The target is NusB, a transcription antitermination protein from Corynebacterium. Its site is a largely acidic surface of helices and loops, with a few hydrophobic side chains among the carboxylates. The binder is a helical miniprotein of 87 residues that lays its first helix across this surface. All structures and binding effects described here come from computational models, and none is an experimental finding.

Target sequence: MPDHKRHGARYRARRRAVDILFEAETRDIDPVAIVEDRVELARNPNNAVAPVAQYTRDIISGAAERLDDLDDQIERFLDRDWELYRLPAVDRQILRVATWEILFNDEVDAAIAIANALEMATEYSGNQAPPYIHAMLDGIVQANSPDAPGDAVEESDQS

Starting binder, the first running best: DELLPPKESSQTQYRFRLALRKYKSEFREAIRASKDPDAKKELEELLAEVEKLIPEVDALKNKITKSRYKQLQALMEKFEKKIEEFQ

Backbone model:
Amino acid sequence: MPDHKRHGARYRARRRAVDILFEAETRDIDPVAIVEDRVELARNPNNAVAPVAQYTRDIISGAAERLDDLDDQIERFLDRDWELYRLPAVDRQILRVATWEILFNDEVDAAIAIANALEMATEYSGNQAPPYIHAMLDGIVQANSPDAPGDAVEESDQS
Amino acid sequence: DELLPPKESSQTQYRFRLALRKYKSEFREAIRASKDPDAKKELEELLAEVEKLIPEVDALKNKITKSRYKQLQALMEKFEKKIEEFQ
């Protein structure tokens, strides 16, 4: 028997969202358009296209809507000598999905978003990706918690 | 000046938003790597153009006019060419 039950439906929905965001960036197309195409093709089983889970659709439309917000948060926590587009492309998509869940999906605990992101990072990028992804997502959570000191993190010498 | 169809506008807006963030990253990296003060100044000016465009493109939503599309497409082509020159 294959090991198809290793992961729950929500993890698979997140992974499918990562795949779609990766394809969208690689092909320079709108990921919402990819989802719409896949949904239409899946209506005919002869097309051999898997249905797109509602949670995948929620992630894709949310991430597409909030792209600048997500990337701003991720860039805030990159190492100083790194740029977002130097990360492996799949790691960038994992970060976007997790950041969207942390910031914009009230129904998902940040710890759950992080745990799923680290598992996807291990699956797609191996053991070197989870430590830096963890650190970045922790930073995003802390900066956006209800007790955070707000958005002004620089000294007042900008007057 | 005619609008692009709304769905085409939205898809185009997303493409331009993603491209501009890529250019921002590329120009920042080129600035850090540059040892030529004149090249660095040119790259800083290009980066400033990209940073100004990002909120302008975000504000367009699904209402891109055909003339604005042509202007933005020409800017994207300029940025791509400059990135190739500084690689």

The first variant combines Arg15Asn, Arg21Lys and Ser25Arg, which together seem, in the model, to diminish affinity greatly. In the starting binder, Arg21 forms salt bridges with target Asp68, Asp71, Asp72 and Glu75, Ser25 rests against target Tyr85, and Arg15 grazes target Asp28. The variant has no reliable pose. Lysine may span the acidic cluster less well than arginine's broad guanidinium group, but no edit can be blamed individually.

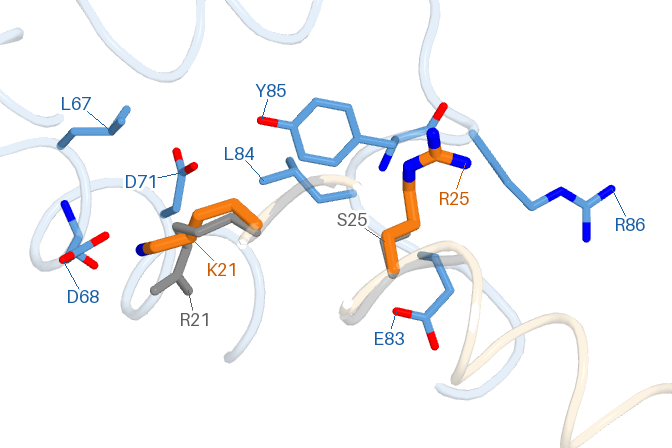
Arg21Lys and Ser25Arg overlaid on the earlier pose near target Asp68, Asp71 and Tyr85, with old side chains gray, new ones orange and target residues blue. Here and below, any dashes link polar atoms that lie close in one sampled model; the discussion ignores those that don't recur across predictions.

The predicted effect of Ser10Gly, Arg15Lys and Arg28Lys on binding, judged against the running best, is a reduction. Binder Arg28 lies along target Glu83 and pairs with its charge, while Ser10 only brushes target Asp30. The new contacts cannot be placed with confidence. Both lysines preserve charge, so side-chain shape may matter, though glycine could also loosen the helix.

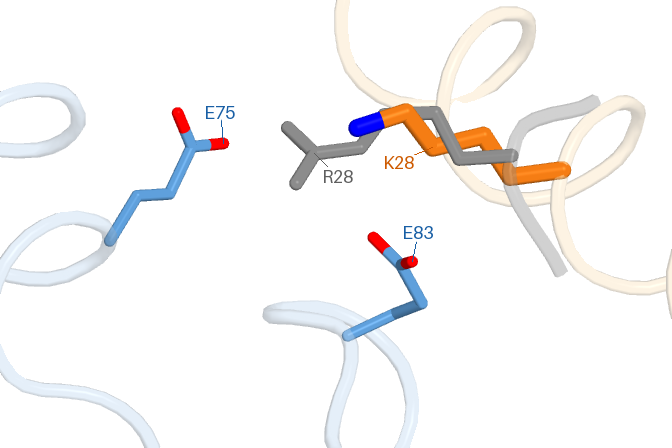
Arg28Lys, with target Glu75 and Glu83.

The Ser10Glu variant is predicted to bind the target much worse, and it finds no convincing pose. A new carboxylate near target Asp30 could be repelled, but the serine's marginal contact hardly explains so large a loss.

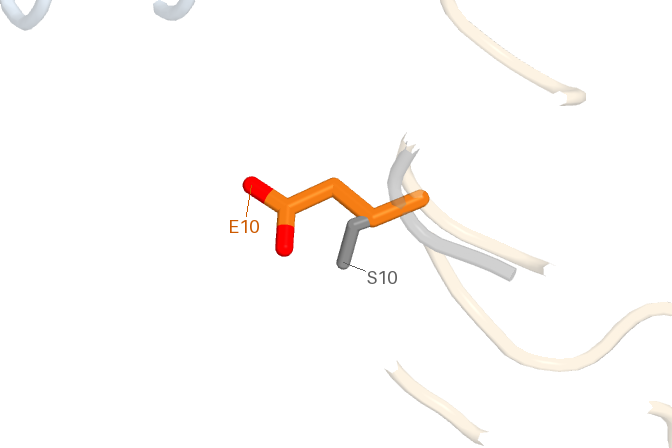
Ser10Glu, with no target residue close enough to be drawn.

Arg17Tyr seems to diminish computed affinity sharply. Binder Arg17 donates hydrogen bonds to the backbone of target Ala64 and Glu65, lies against Leu67 and forms a salt bridge with Asp68. The variant's placement is uncertain, but a neutral, rigid ring is unlikely to reproduce that polar network.

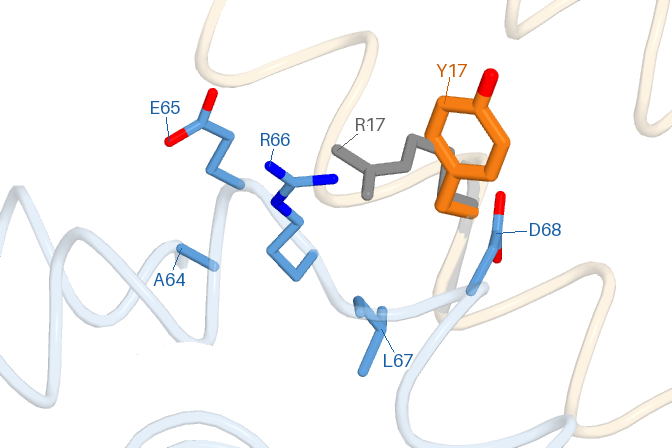
Arg17Tyr overlaid on the earlier pose, with target Ala64, Glu65, Leu67 and Asp68.

The modelled effect of Tyr14Met is a large reduction in binding. Binder Tyr14 nestles among target Asp30, Pro31, Ala64 and Leu67, a comparatively nonpolar part of the site. With methionine, no dependable pose emerges. Hydrophobicity alone is apparently insufficient, and the flat ring may fill this space better than a flexible chain.

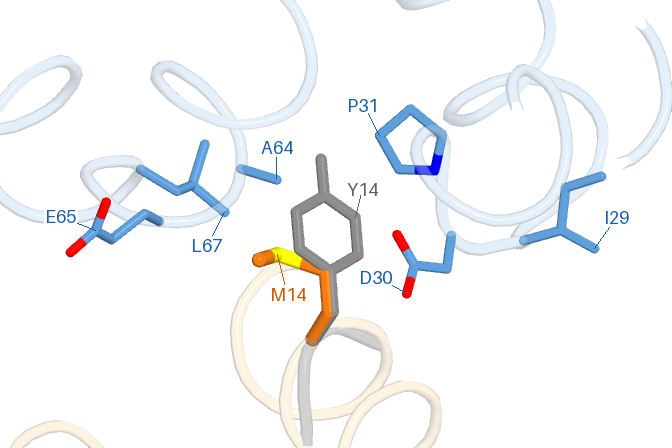
Tyr14Met overlaid on the earlier pose, with target Asp30, Pro31, Ala64 and Leu67.

The Gln11His variant is predicted to bind the target much better. Glutamine simply leans on target Asp30, whereas histidine keeps that contact, adds a hydrogen bond to it and also touches target Ala33. A turn along the helix, binder Arg15 gains a hydrogen bond to the backbone of target Asp28. The imidazole, offering both a donor and a flat face, probably seats this end of the helix more securely. The variant becomes the running best.

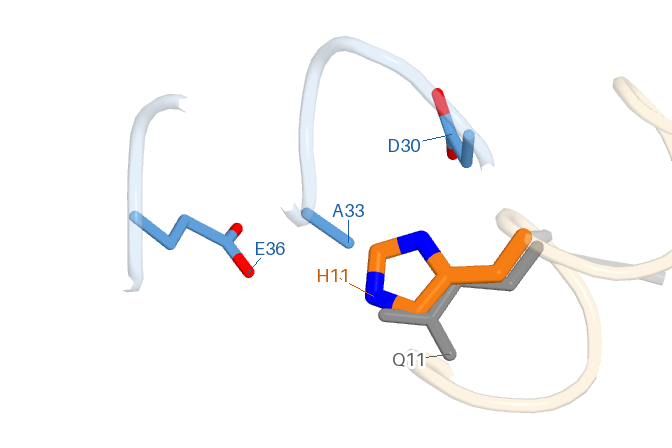
Gln11His, with target Asp30, Ala33 and Glu36.

Ser10Glu, now added alongside His11, seems to leave predicted affinity intact. Like serine, the glutamate only skims target Asp30, although binder Glu29 loses its close packing against target Arg86. The contrast with the earlier result suggests that His11 makes the interface more tolerant of this edit. The running best is unchanged.

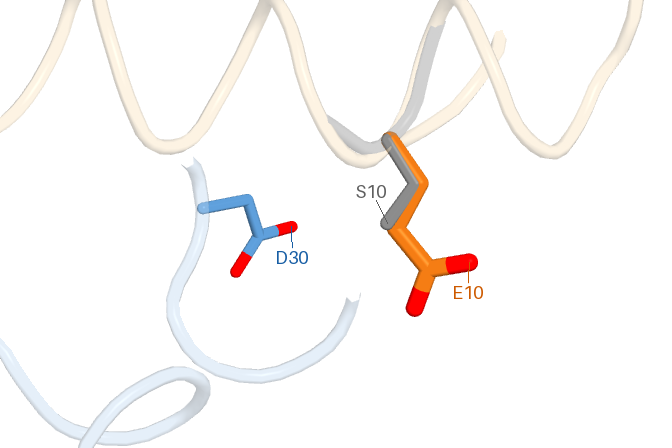
Ser10Glu, with target Asp30.

Judged against the running best, the computed effect of Ser10Tyr, Arg21Tyr and Glu29His is a large reduction in binding, with no trustworthy pose. These edits remove both the binder's positive charge at the acidic cluster and the Glu29 carboxylate that pairs with target Arg86. Either loss could matter, as could the added bulk at position 10.

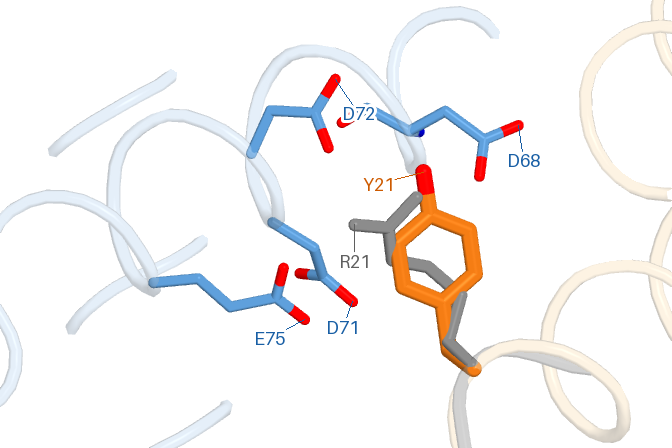
Arg21Tyr overlaid on the earlier pose, with target Asp68, Asp71, Asp72 and Glu75.

The variant carrying Arg21Asp, Lys24Phe and Glu29Gln is expected to bind far worse, and its position on the target is unresolved. Aspartate would face the very carboxylates that binder Arg21 engages. Phenylalanine gives up the salt bridge from binder Lys24 to target Glu75, and glutamine gives up the one to target Arg86. Poorer charge matching is the likely cause, though the edits cannot be separated.

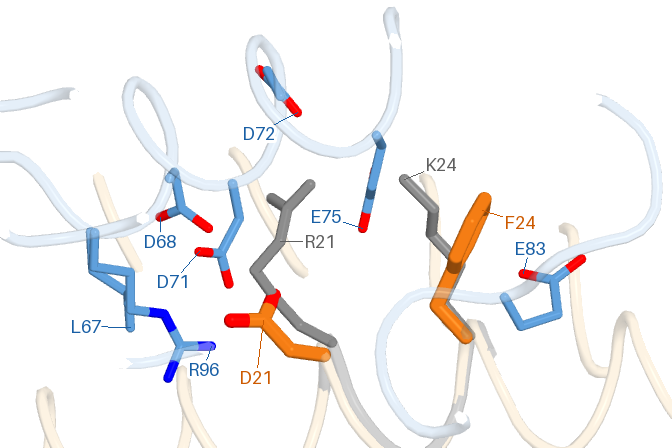
Arg21Asp and Lys24Phe overlaid on the earlier pose, with target Asp68, Asp71, Asp72 and Glu75.

Leu43Met appears to leave modelled affinity about where it is. Neither side chain at this position in the binder's second helix makes lasting contact with the target, and both are hydrophobic and similar in size. Binder His11 gains a hydrogen bond to target Glu36 without evident benefit, and the edit is not retained.

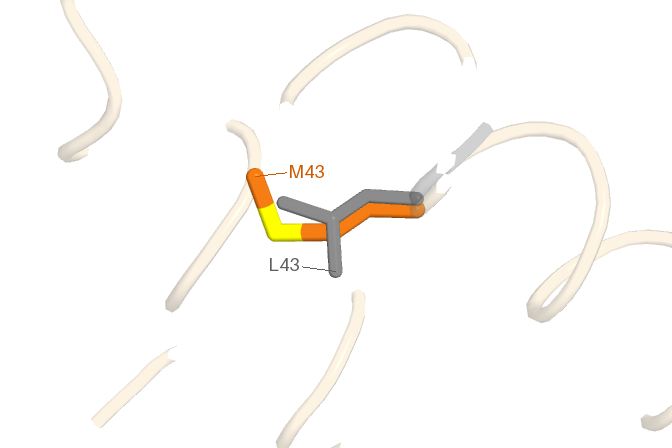
Leu43Met, with no target residue close enough to be drawn.

The predicted effect of Ser10Arg is a reduction in binding. In place of serine's glancing contact with target Asp30, arginine forms a salt bridge with target Glu36, but binder Arg17 loses its hydrogen bond to the backbone of target Glu65. The new pair may shift the helix, or add little because binder Lys7 already engages Glu36 in the starting design. An extra salt bridge need not be a net gain.

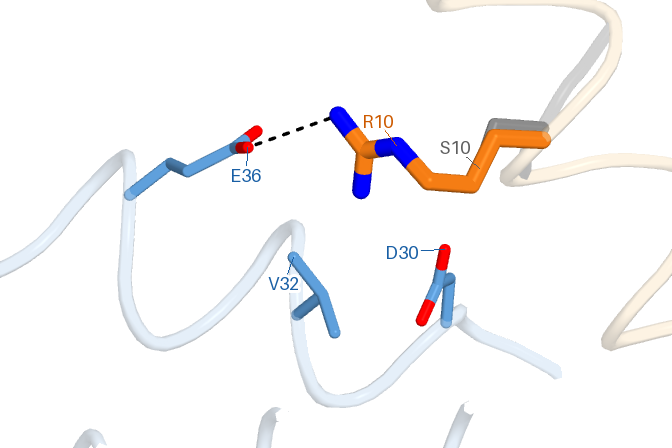
Ser10Arg, with target Asp30, Val32 and Glu36.

The variant with Ser10Glu, Glu51Leu and Ile83Val is predicted to bind the target better. Binder Glu10 remains at the fringe of target Asp30, and positions 51 and 83, in the binder's second and third helices, make no persistent target contact before or after. Elsewhere, binder Arg32 gains a hydrogen bond to the backbone of target Asp81. Since Ser10Glu alone is neutral alongside His11, the other edits may adjust the binder's fold, but the contacts do not establish a cause. All three are carried into the new running best.

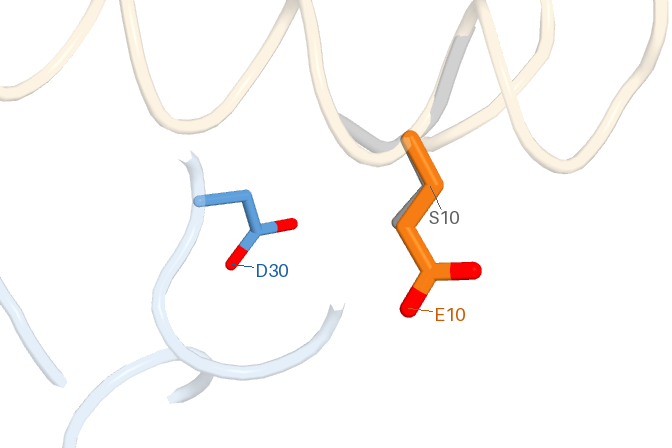
Ser10Glu, with target Asp30.

Leu75Asp seems to lower computed affinity severely. Leu75 belongs to the binder's third helix and has no regular contact with the target, yet the variant lacks a credible pose. The effect is presumably indirect: a charged residue that forms helices poorly may disrupt the packing that supports the binding helix.

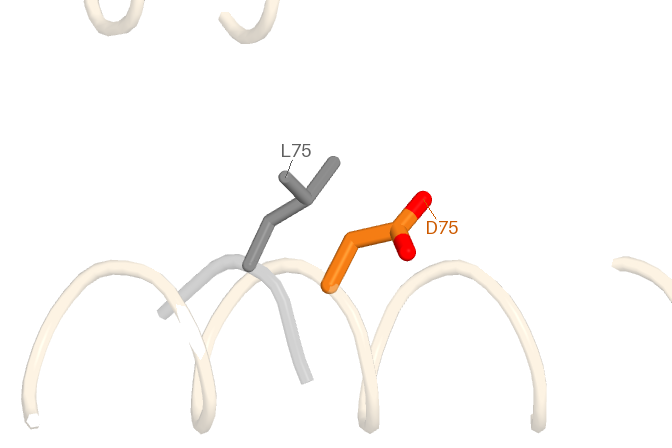
Leu75Asp overlaid on the earlier pose, with no target residue close enough to be drawn.

The effect of Arg21Gln, as modelled, is a steep reduction in binding, with no well-defined pose. Glutamine can donate hydrogen bonds but cannot form salt bridges with target Asp68, Asp71, Asp72 and Glu75. This edit isolates binder position 21. Taken with the less decisive lysine, tyrosine and aspartate combinations, it suggests that the cluster favors arginine's charge and reach together.

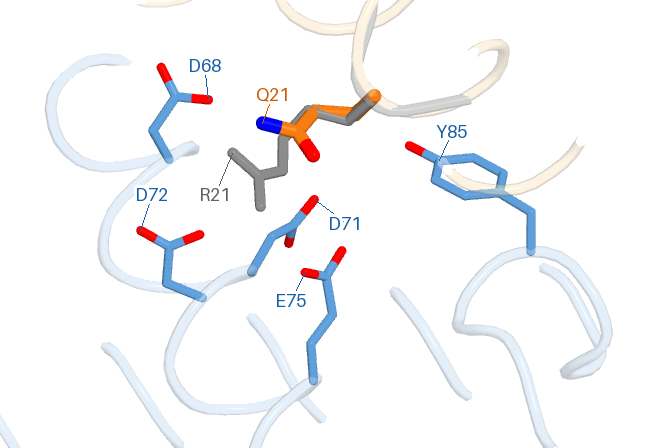
Arg21Gln overlaid on the earlier pose, with target Asp68, Asp71, Asp72 and Glu75.

The Arg15His variant is predicted to bind much worse. Although peripheral at the start, binder Arg15 now lies against target Asp28 and Ile29, engaging both the carboxylate and the backbone of Asp28. The histidine variant cannot be positioned reliably. Shorter and mostly neutral, histidine probably cannot maintain that hold on the loop.

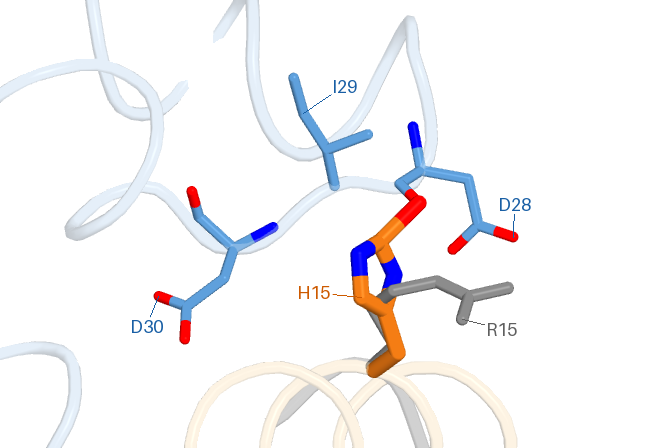
Arg15His, with target Asp28, Ile29 and Asp30.

Lys22Leu seems to diminish predicted affinity greatly, leaving the pose in doubt. Binder Lys22 lies against target Tyr85 without a salt bridge, so the contacts explain the loss only in part. Branched leucine may fit the ring less well than a long, flexible chain, and losing positive charge near an acidic surface may also count.

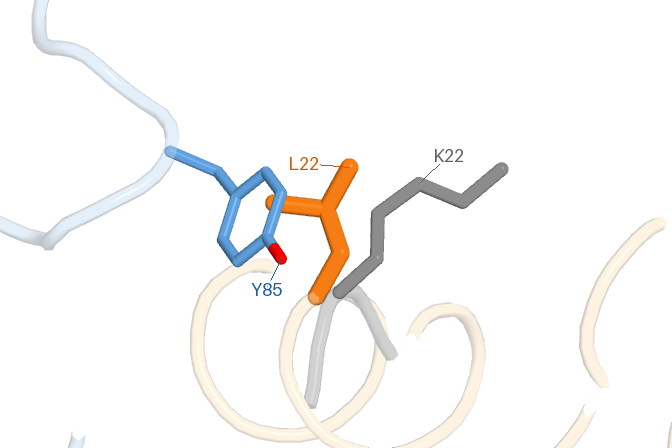
Lys22Leu overlaid on the earlier pose, with target Tyr85.

The best design overall carries Ser10Glu, Gln11His, Glu51Leu and Ile83Val. It is predicted to bind far better than the starting design, and its interface is modelled with confidence.

Final binder: DELLPPKESEHTQYRFRLALRKYKSEFREAIRASKDPDAKKELEELLAEVLKLIPEVDALKNKITKSRYKQLQALMEKFEKKVEEFQ

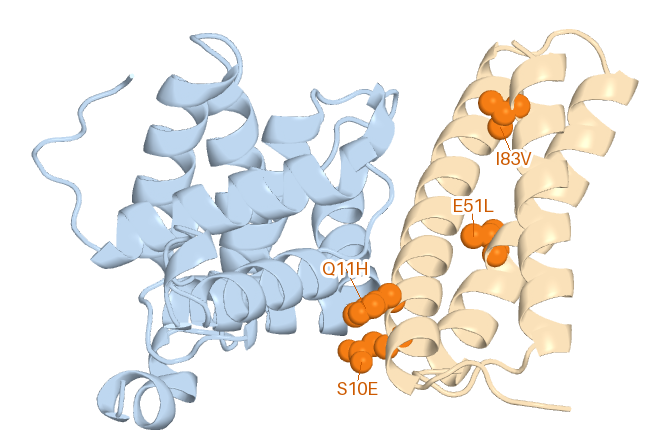
The whole final complex, with the target pale blue, the binder pale orange and side chains that differ from the start as orange spheres.

For this target, the predictions favor a helix that presents long, basic side chains to the acidic surface. Single edits support Arg21 at the cluster around target Asp71, Arg15 at the target's Asp28 loop, Arg17 at the backbone of target Ala64, and Lys22 against target Tyr85. They also favor rings at two binder positions: His11, hydrogen bonding to target Asp30 and Glu36, and Tyr14, beside target Pro31 and Leu67. Binder Lys7, Lys24, Arg28, Arg32 and Glu29 complete the charge pairing, and Leu18 adds packing, though none of these is tested alone.

The predictions argue against neutralizing or shortening the central basic residues, exchanging Tyr14 for a flexible chain, or placing an acid at binder position 75, where a hydrophobic residue probably supports the fold. Binder position 10 accepts glutamate when His11 is present, whereas arginine there is unfavorable despite the target's negative charge.